Substitutions in a nanobody against a GIY-YIG nuclease family protein

The target was a GIY-YIG nuclease family protein from Cytophagales: MNRKGDRKKKPGEIEIQMEDVEIILGDDVVHLDKIINIVYCARCEVGYNSTIENYTIYLNKLDDILFVGQCAKCKNQVARYVETGENHSKAEVARHIRTIKKEFKVIKAKKL

The starting nanobody, numbered sequentially rather than by an antibody scheme, was: EVQLVESGGGLVQAGGSLRLSCVASGIDSLSDFMAWYRQPPGNERDWVATILKETLYYADSVKGRFTVSRDNAKNTLYLQMNSLEPEDTATYYCWDVLKHIWGQGTLVTVSS

Predicted structure:
């Protein structure tokens, strides 16, 4: 089994799914394509934006969303932060998701 | 705009029951992802129960005593609280998690 991003999970981080990201973002889900497609890769040429792929998504202890995966061009590990913890309502939703996942591994909103 | 209004709080003896209501008003209805939280005097807000579509989740402290339900025709979320204990004393809040909207709260006081 290949894991996206070989990074060790930091204290207070939990793994979340894309459905969780959408719930946390609320109306800002319309920006999700930019988040994934405008990623800086330190190994690619300066001024070049890349797409993150094969990623794992985390919620860190500050209630920020973190994508960890590969640069689509060079395959090196890249990461993309979304500062949802600085937004009061998004941070509340993130905390709720953390609370629910403590009781179970997957929110079942995903459905049909 | 959508508002959430809780009602049904009050003073009750230990061992008693109360039913809280949370009514959505305005153009929109309650979302599929609703929660009840409570804030005991002098403490932080604690999770009580969540309804996500047809799936119900409860905090360990209320399992078997509280039941969350909804009536979509009335745009109303309910929290039936049985076997109340003094530790259940709190302001109870309804939350539309998808819409990021909280109600104003309703006070429940459980006397011994």

All structures and effects described here came from computation, and none from experiment.

Carrying L52G, the binder was predicted to attach to the target about as firmly as the starting design. Neither leucine nor glycine at this CDR2 position made steady contact, so there was apparently little to lose. The starting sequence remained the working design.

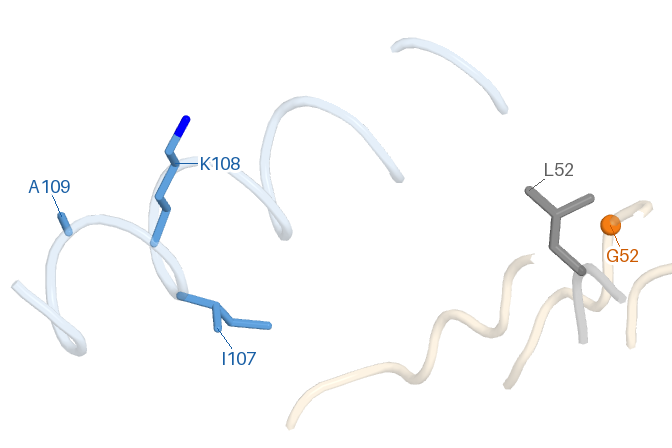
L52G near the target's Ile107, Lys108 and Ala109, with the old side chain gray, the new one orange and target residues blue. Only one of the repeated predictions is pictured each time, with dashes for its possible hydrogen bonds; the text goes by what most predictions agree on, which may be fewer bonds.

The Y57G/V97T mutant, modelled with the target, seemed a far weaker binder than the working design and could not be placed reliably. In CDR2, Tyr57 had rested on the target's Ile100 and Phe104, while Val97 in CDR3 had met the target's Val93 and His96. Removing the ring or making a buried side chain polar could each have been costly.

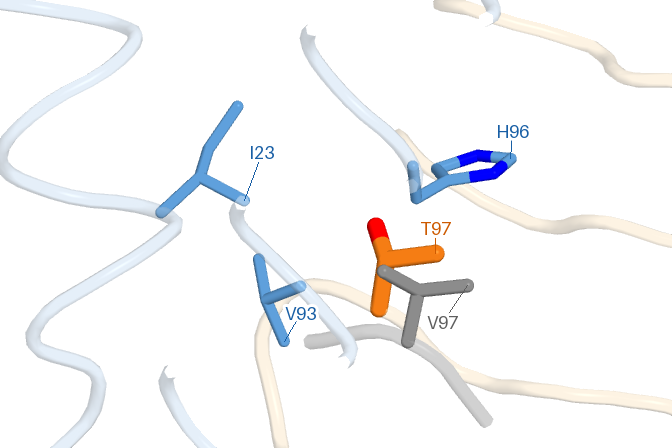
V97T beside the target's Ile23, Val93 and His96.

With T50W/Y57V, predicted binding came out far weaker, again without a dependable model. Thr50 in CDR2 had hydrogen-bonded to the target's His96 and touched its Ile100. Tryptophan may have crowded that spot, and valine may have been too short to replace the ring at 57.

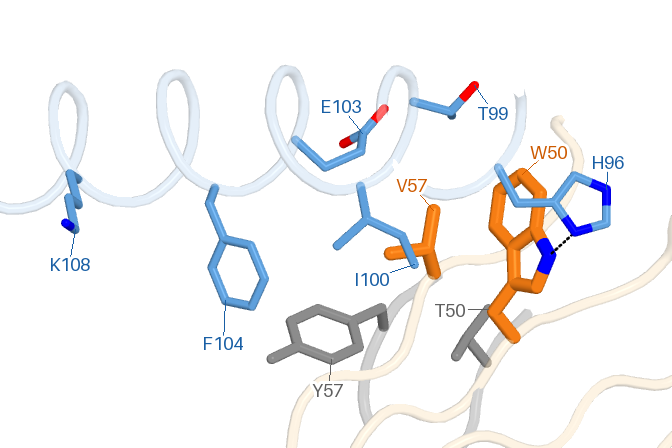
T50W/Y57V with the target's His96, Ile100, Glu103 and Phe104.

Carrying T50I/K53R, the binder was expected to hold far less firmly, and its placement was uncertain. Lys53 in CDR2 had made no steady contact, whereas isoleucine could not donate or accept Thr50's hydrogen bond. That cast suspicion on position 50 without isolating it, and the working design stayed unchanged.

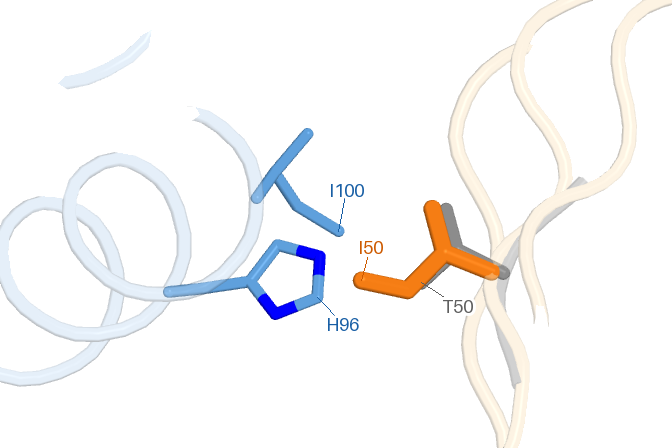
T50I, laid onto the earlier design's pose, beside the target's His96 and Ile100.

The L52Y mutant appeared a stronger binder in the model. Where leucine had found no partner, tyrosine lay against the target's Glu19 and hydrogen-bonded to it, and the binder's Lys53 gained a salt bridge to the same glutamate. A longer side chain with a polar tip seemed to suit this acidic patch, and the mutant became the working design.

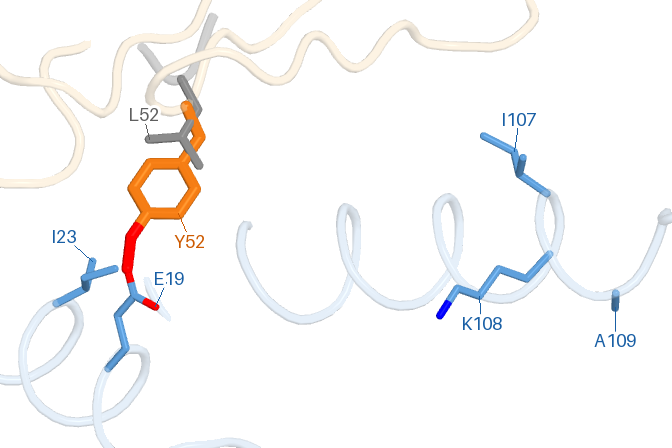
L52Y with the target's Glu19, Ile23 and Ile107.

With A35Q, computed binding was far weaker than for the working design, and no convincing complex emerged. Ala35 in CDR1 had only grazed the target's His96. So light a contact need not mean spare room, and glutamine probably did not fit among the binder residues surrounding that histidine.

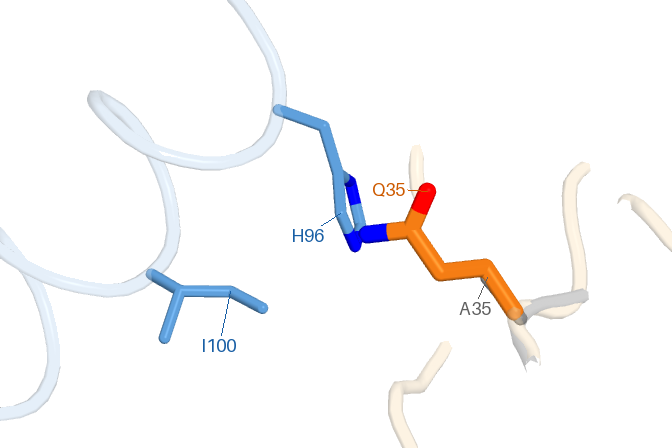
A35Q, laid onto the earlier design's pose, near the target's His96 and Ile100.

Carrying Y52R/E54D, the binder was predicted to attach more firmly. Arg52 exchanged the tyrosine's contacts with the target's Glu19 for a salt bridge to its Asp20, while position 54 in CDR2 stayed out of steady contact. The binder's Phe33 gained the target's Ile97, although Leu98 and His100 in CDR3 lost some packing. The new charge pair was the likeliest explanation, and both substitutions entered the working design.

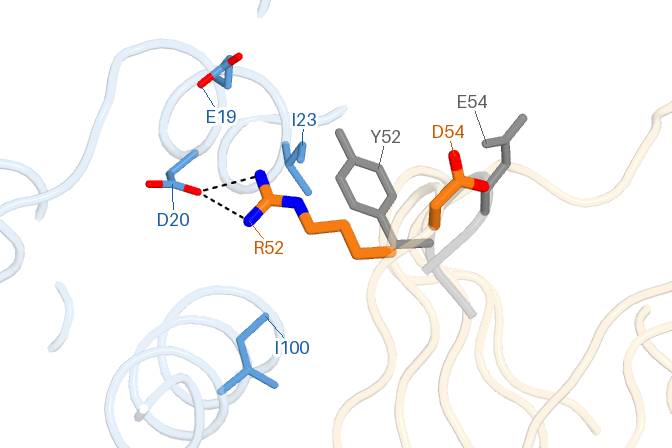
Y52R/E54D with the target's Glu19, Asp20, Ile23 and Ile100.

The V97A mutant looked a weaker binder when modelled. Valine had fitted against the target's Val93 and His96, but alanine merely brushed its Ile23 and Val93. The two missing methyl groups presumably left a gap in the hydrophobic packing, so valine was kept.

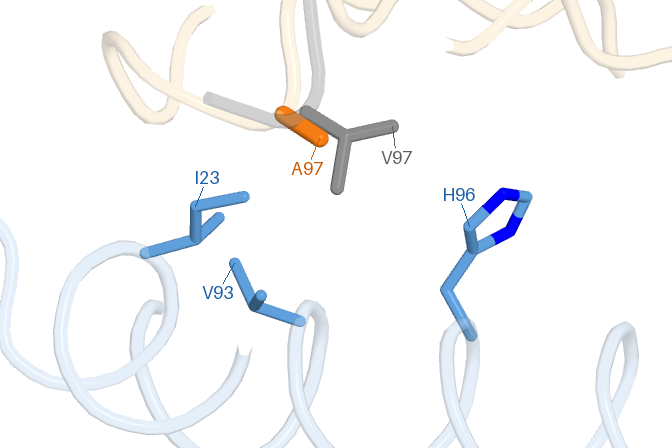
V97A beside the target's Ile23, Val93 and His96.

With F33W/R52L, predicted binding fell far below the working design, and the binder shifted on the target. Phe33 in CDR1 had touched the target's Ile23, His96, Ile97 and Ile100. Tryptophan added a hydrogen bond to His96 but lost Ile100, while Leu52 gave up the salt bridge and only skimmed the target's Ile107. The larger ring, the lost charge or both could have been responsible.

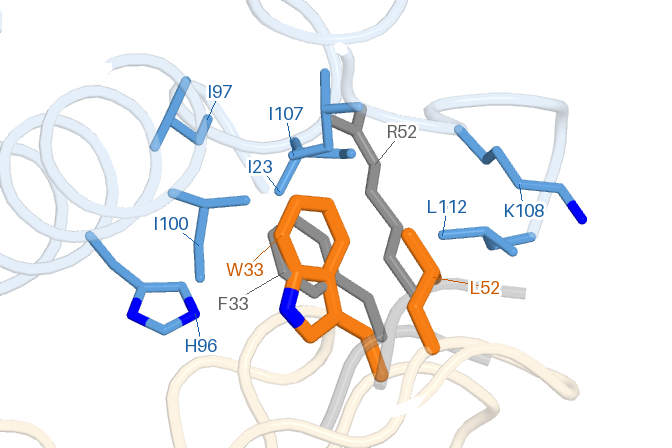
F33W/R52L with the target's Ile23, His96, Ile97, Ile100 and Ile107.

Carrying T50G, the binder was expected to attach less firmly. Glycine lost both the hydrogen bond to the target's His96 and the packing on its His96 and Ile100. This lone substitution indicated that the threonine side chain contributed in its own right, and it was retained.

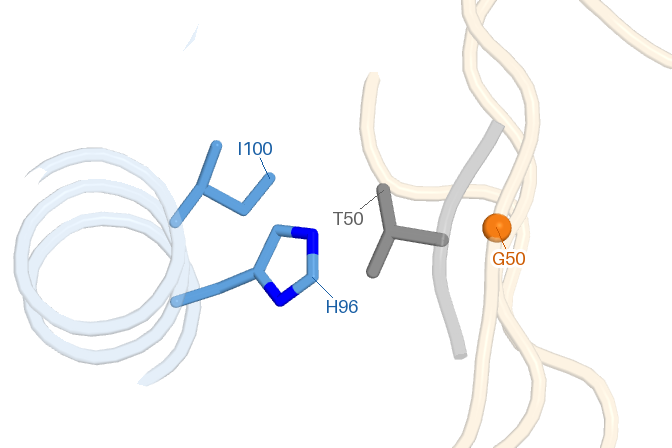
T50G beside the target's His96 and Ile100.

The H100I mutant was seemingly a weaker binder in the model. The binder's His100 had hydrogen-bonded to the target's Ser89 and Ile23 backbone while lying against its Gly26, Lys90 and Val93. Isoleucine kept only Val93, suggesting that hydrophobic bulk could not replace a flat, polar ring.

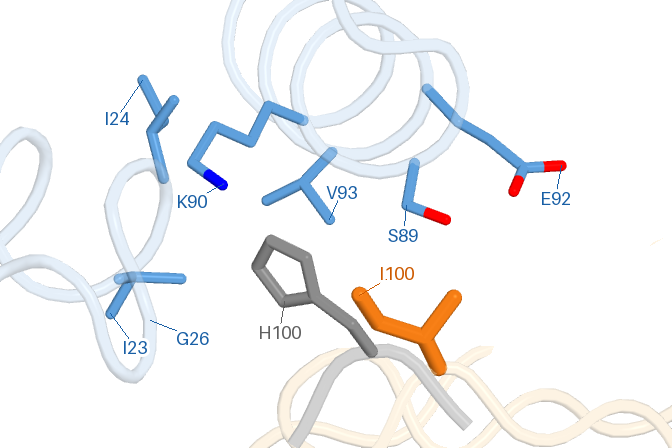
H100I with the target's Ile23, Gly26, Ser89, Lys90 and Val93.

With F33I/H100D, computed binding came out far weaker, with no trustworthy arrangement of the pair. Isoleucine removed the ring that had spanned several hydrophobic target residues. Aspartate put a short, charged group where histidine had donated a hydrogen bond, and the target's Glu92 nearby may have repelled it. Their separate effects remained unknown.

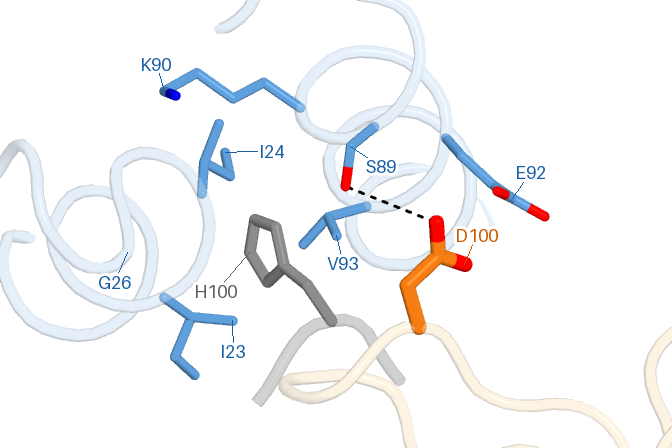
H100D with the target's Ile23, Ser89, Lys90, Glu92 and Val93.

Carrying T50Q/H100N, the binder was predicted to hold far less firmly. Gln50 still hydrogen-bonded to the target's His96, and Asn100 to its Ser89, but Asn100 lost all of histidine's other partners. The binder's Phe33 and Trp47 also lost packing. Keeping a hydrogen bond at each site was apparently insufficient without the right shape, and the working design stood.

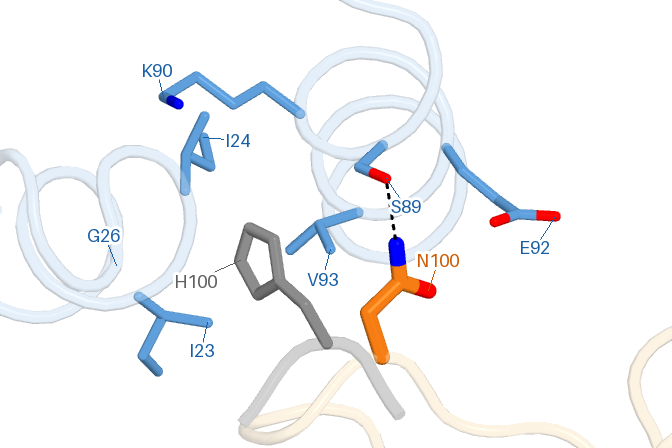
H100N with the target's Ile23, Gly26, Ser89, Lys90 and Val93.

The Y57F/L98R mutant, modelled in the complex, seemed a stronger binder. Phe57 kept the tyrosine's contacts with the target's Ile100 and Phe104 and added its Glu103 and Ile107. Leu98 had scarcely reached the target's Ile23, whereas arginine lay against it and formed a salt bridge to the target's Glu19. Either gain may have outweighed a new approach of the binder's Asp32 to that like-charged glutamate. Both substitutions joined the working design.

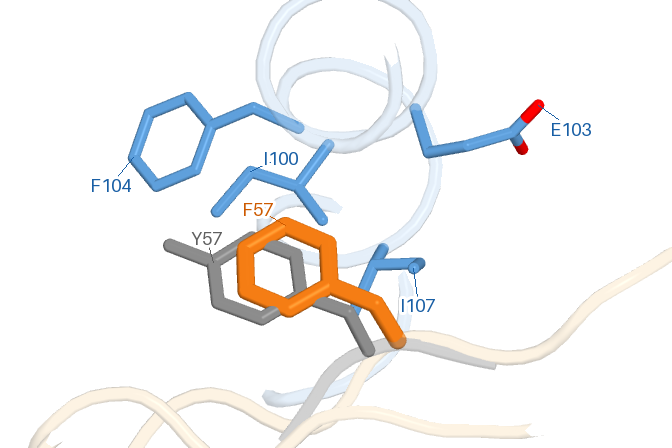
Y57F with the target's Ile100, Glu103, Phe104 and Ile107.

With R98L/H100F, predicted binding came out weaker than for the working design. Leu98 still touched the target's Ile23 but could not pair with its Glu19, which the binder's Arg52 took up. Phe100 preserved ring packing but made neither of histidine's hydrogen bonds. The polar interactions at one or both positions probably mattered.

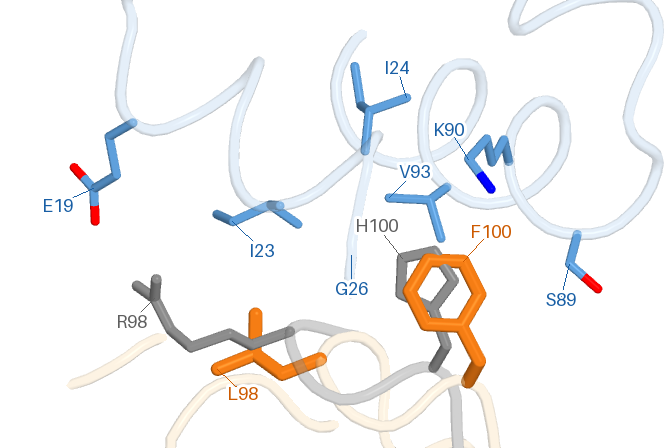
R98L/H100F with the target's Glu19, Ile23, Gly26, Ser89, Lys90 and Val93.

Carrying F57L/R98D, the binder was expected to attach far less firmly. Leu57 retained only the target's Ile100 from the ring's broad footprint. Asp98 hardly met the target's Ile23 and brought negative charge toward its Glu19, to which the binder's Arg52 again bridged. Lost packing and reversed charge were both plausible causes, and neither substitution was kept.

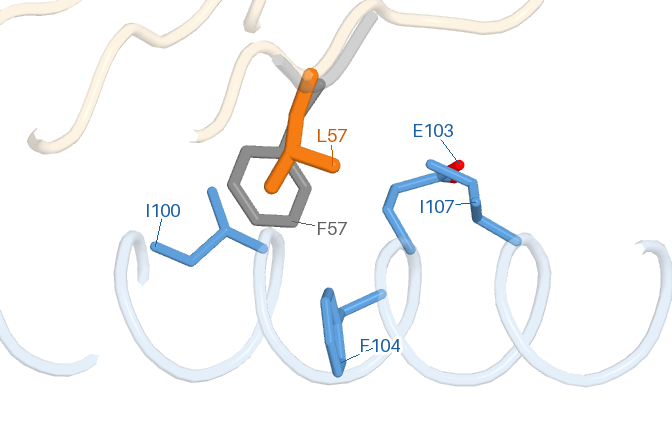
F57L with the target's Ile100, Glu103, Phe104 and Ile107.

The best design overall carried L52R/E54D/Y57F/L98R and was predicted to bind far better than the start, with a confidently modelled interface. Its sequence was: EVQLVESGGGLVQAGGSLRLSCVASGIDSLSDFMAWYRQPPGNERDWVATIRKDTLFYADSVKGRFTVSRDNAKNTLYLQMNSLEPEDTATYYCWDVRKHIWGQGTLVTVSS

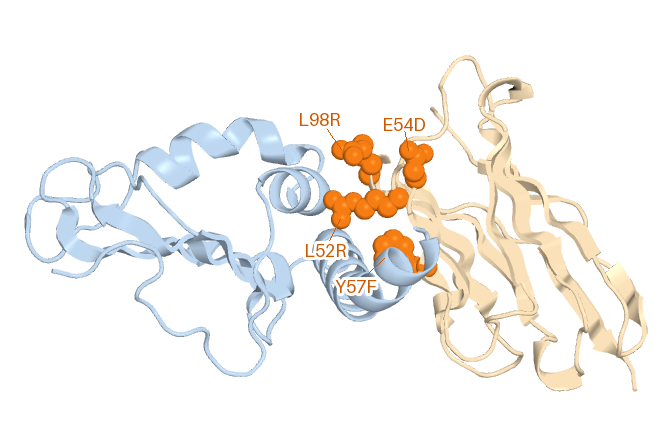
The whole final complex, with the target pale blue, the binder pale orange and side chains differing from the start as orange spheres.

The predictions favored close packing around the target's His96 and the hydrophobic helix face beside it. The binder supplied this through Phe33, valine rather than alanine at 97, and a small, hydrogen-bonding threonine at 50, with little apparent room beyond alanine at 35. Its Tyr37, Trp47, Trp95 and Trp102 also lined the interface but were never varied.

Around that core, the models favored an aromatic ring at binder position 57 over the target's Ile100 and Phe104, and histidine at 100 for both packing and hydrogen bonding. The target's acidic Glu19 and Asp20 were best met by positive charge from the binder's Arg52, Lys53 and Arg98. The changes to avoid, by these predictions, were added bulk at 35 or 50, shrinking 50 or 97, losing the rings at 33, 57 or 100, and acidic residues at 98 or 100, although several of those warnings rested only on paired substitutions.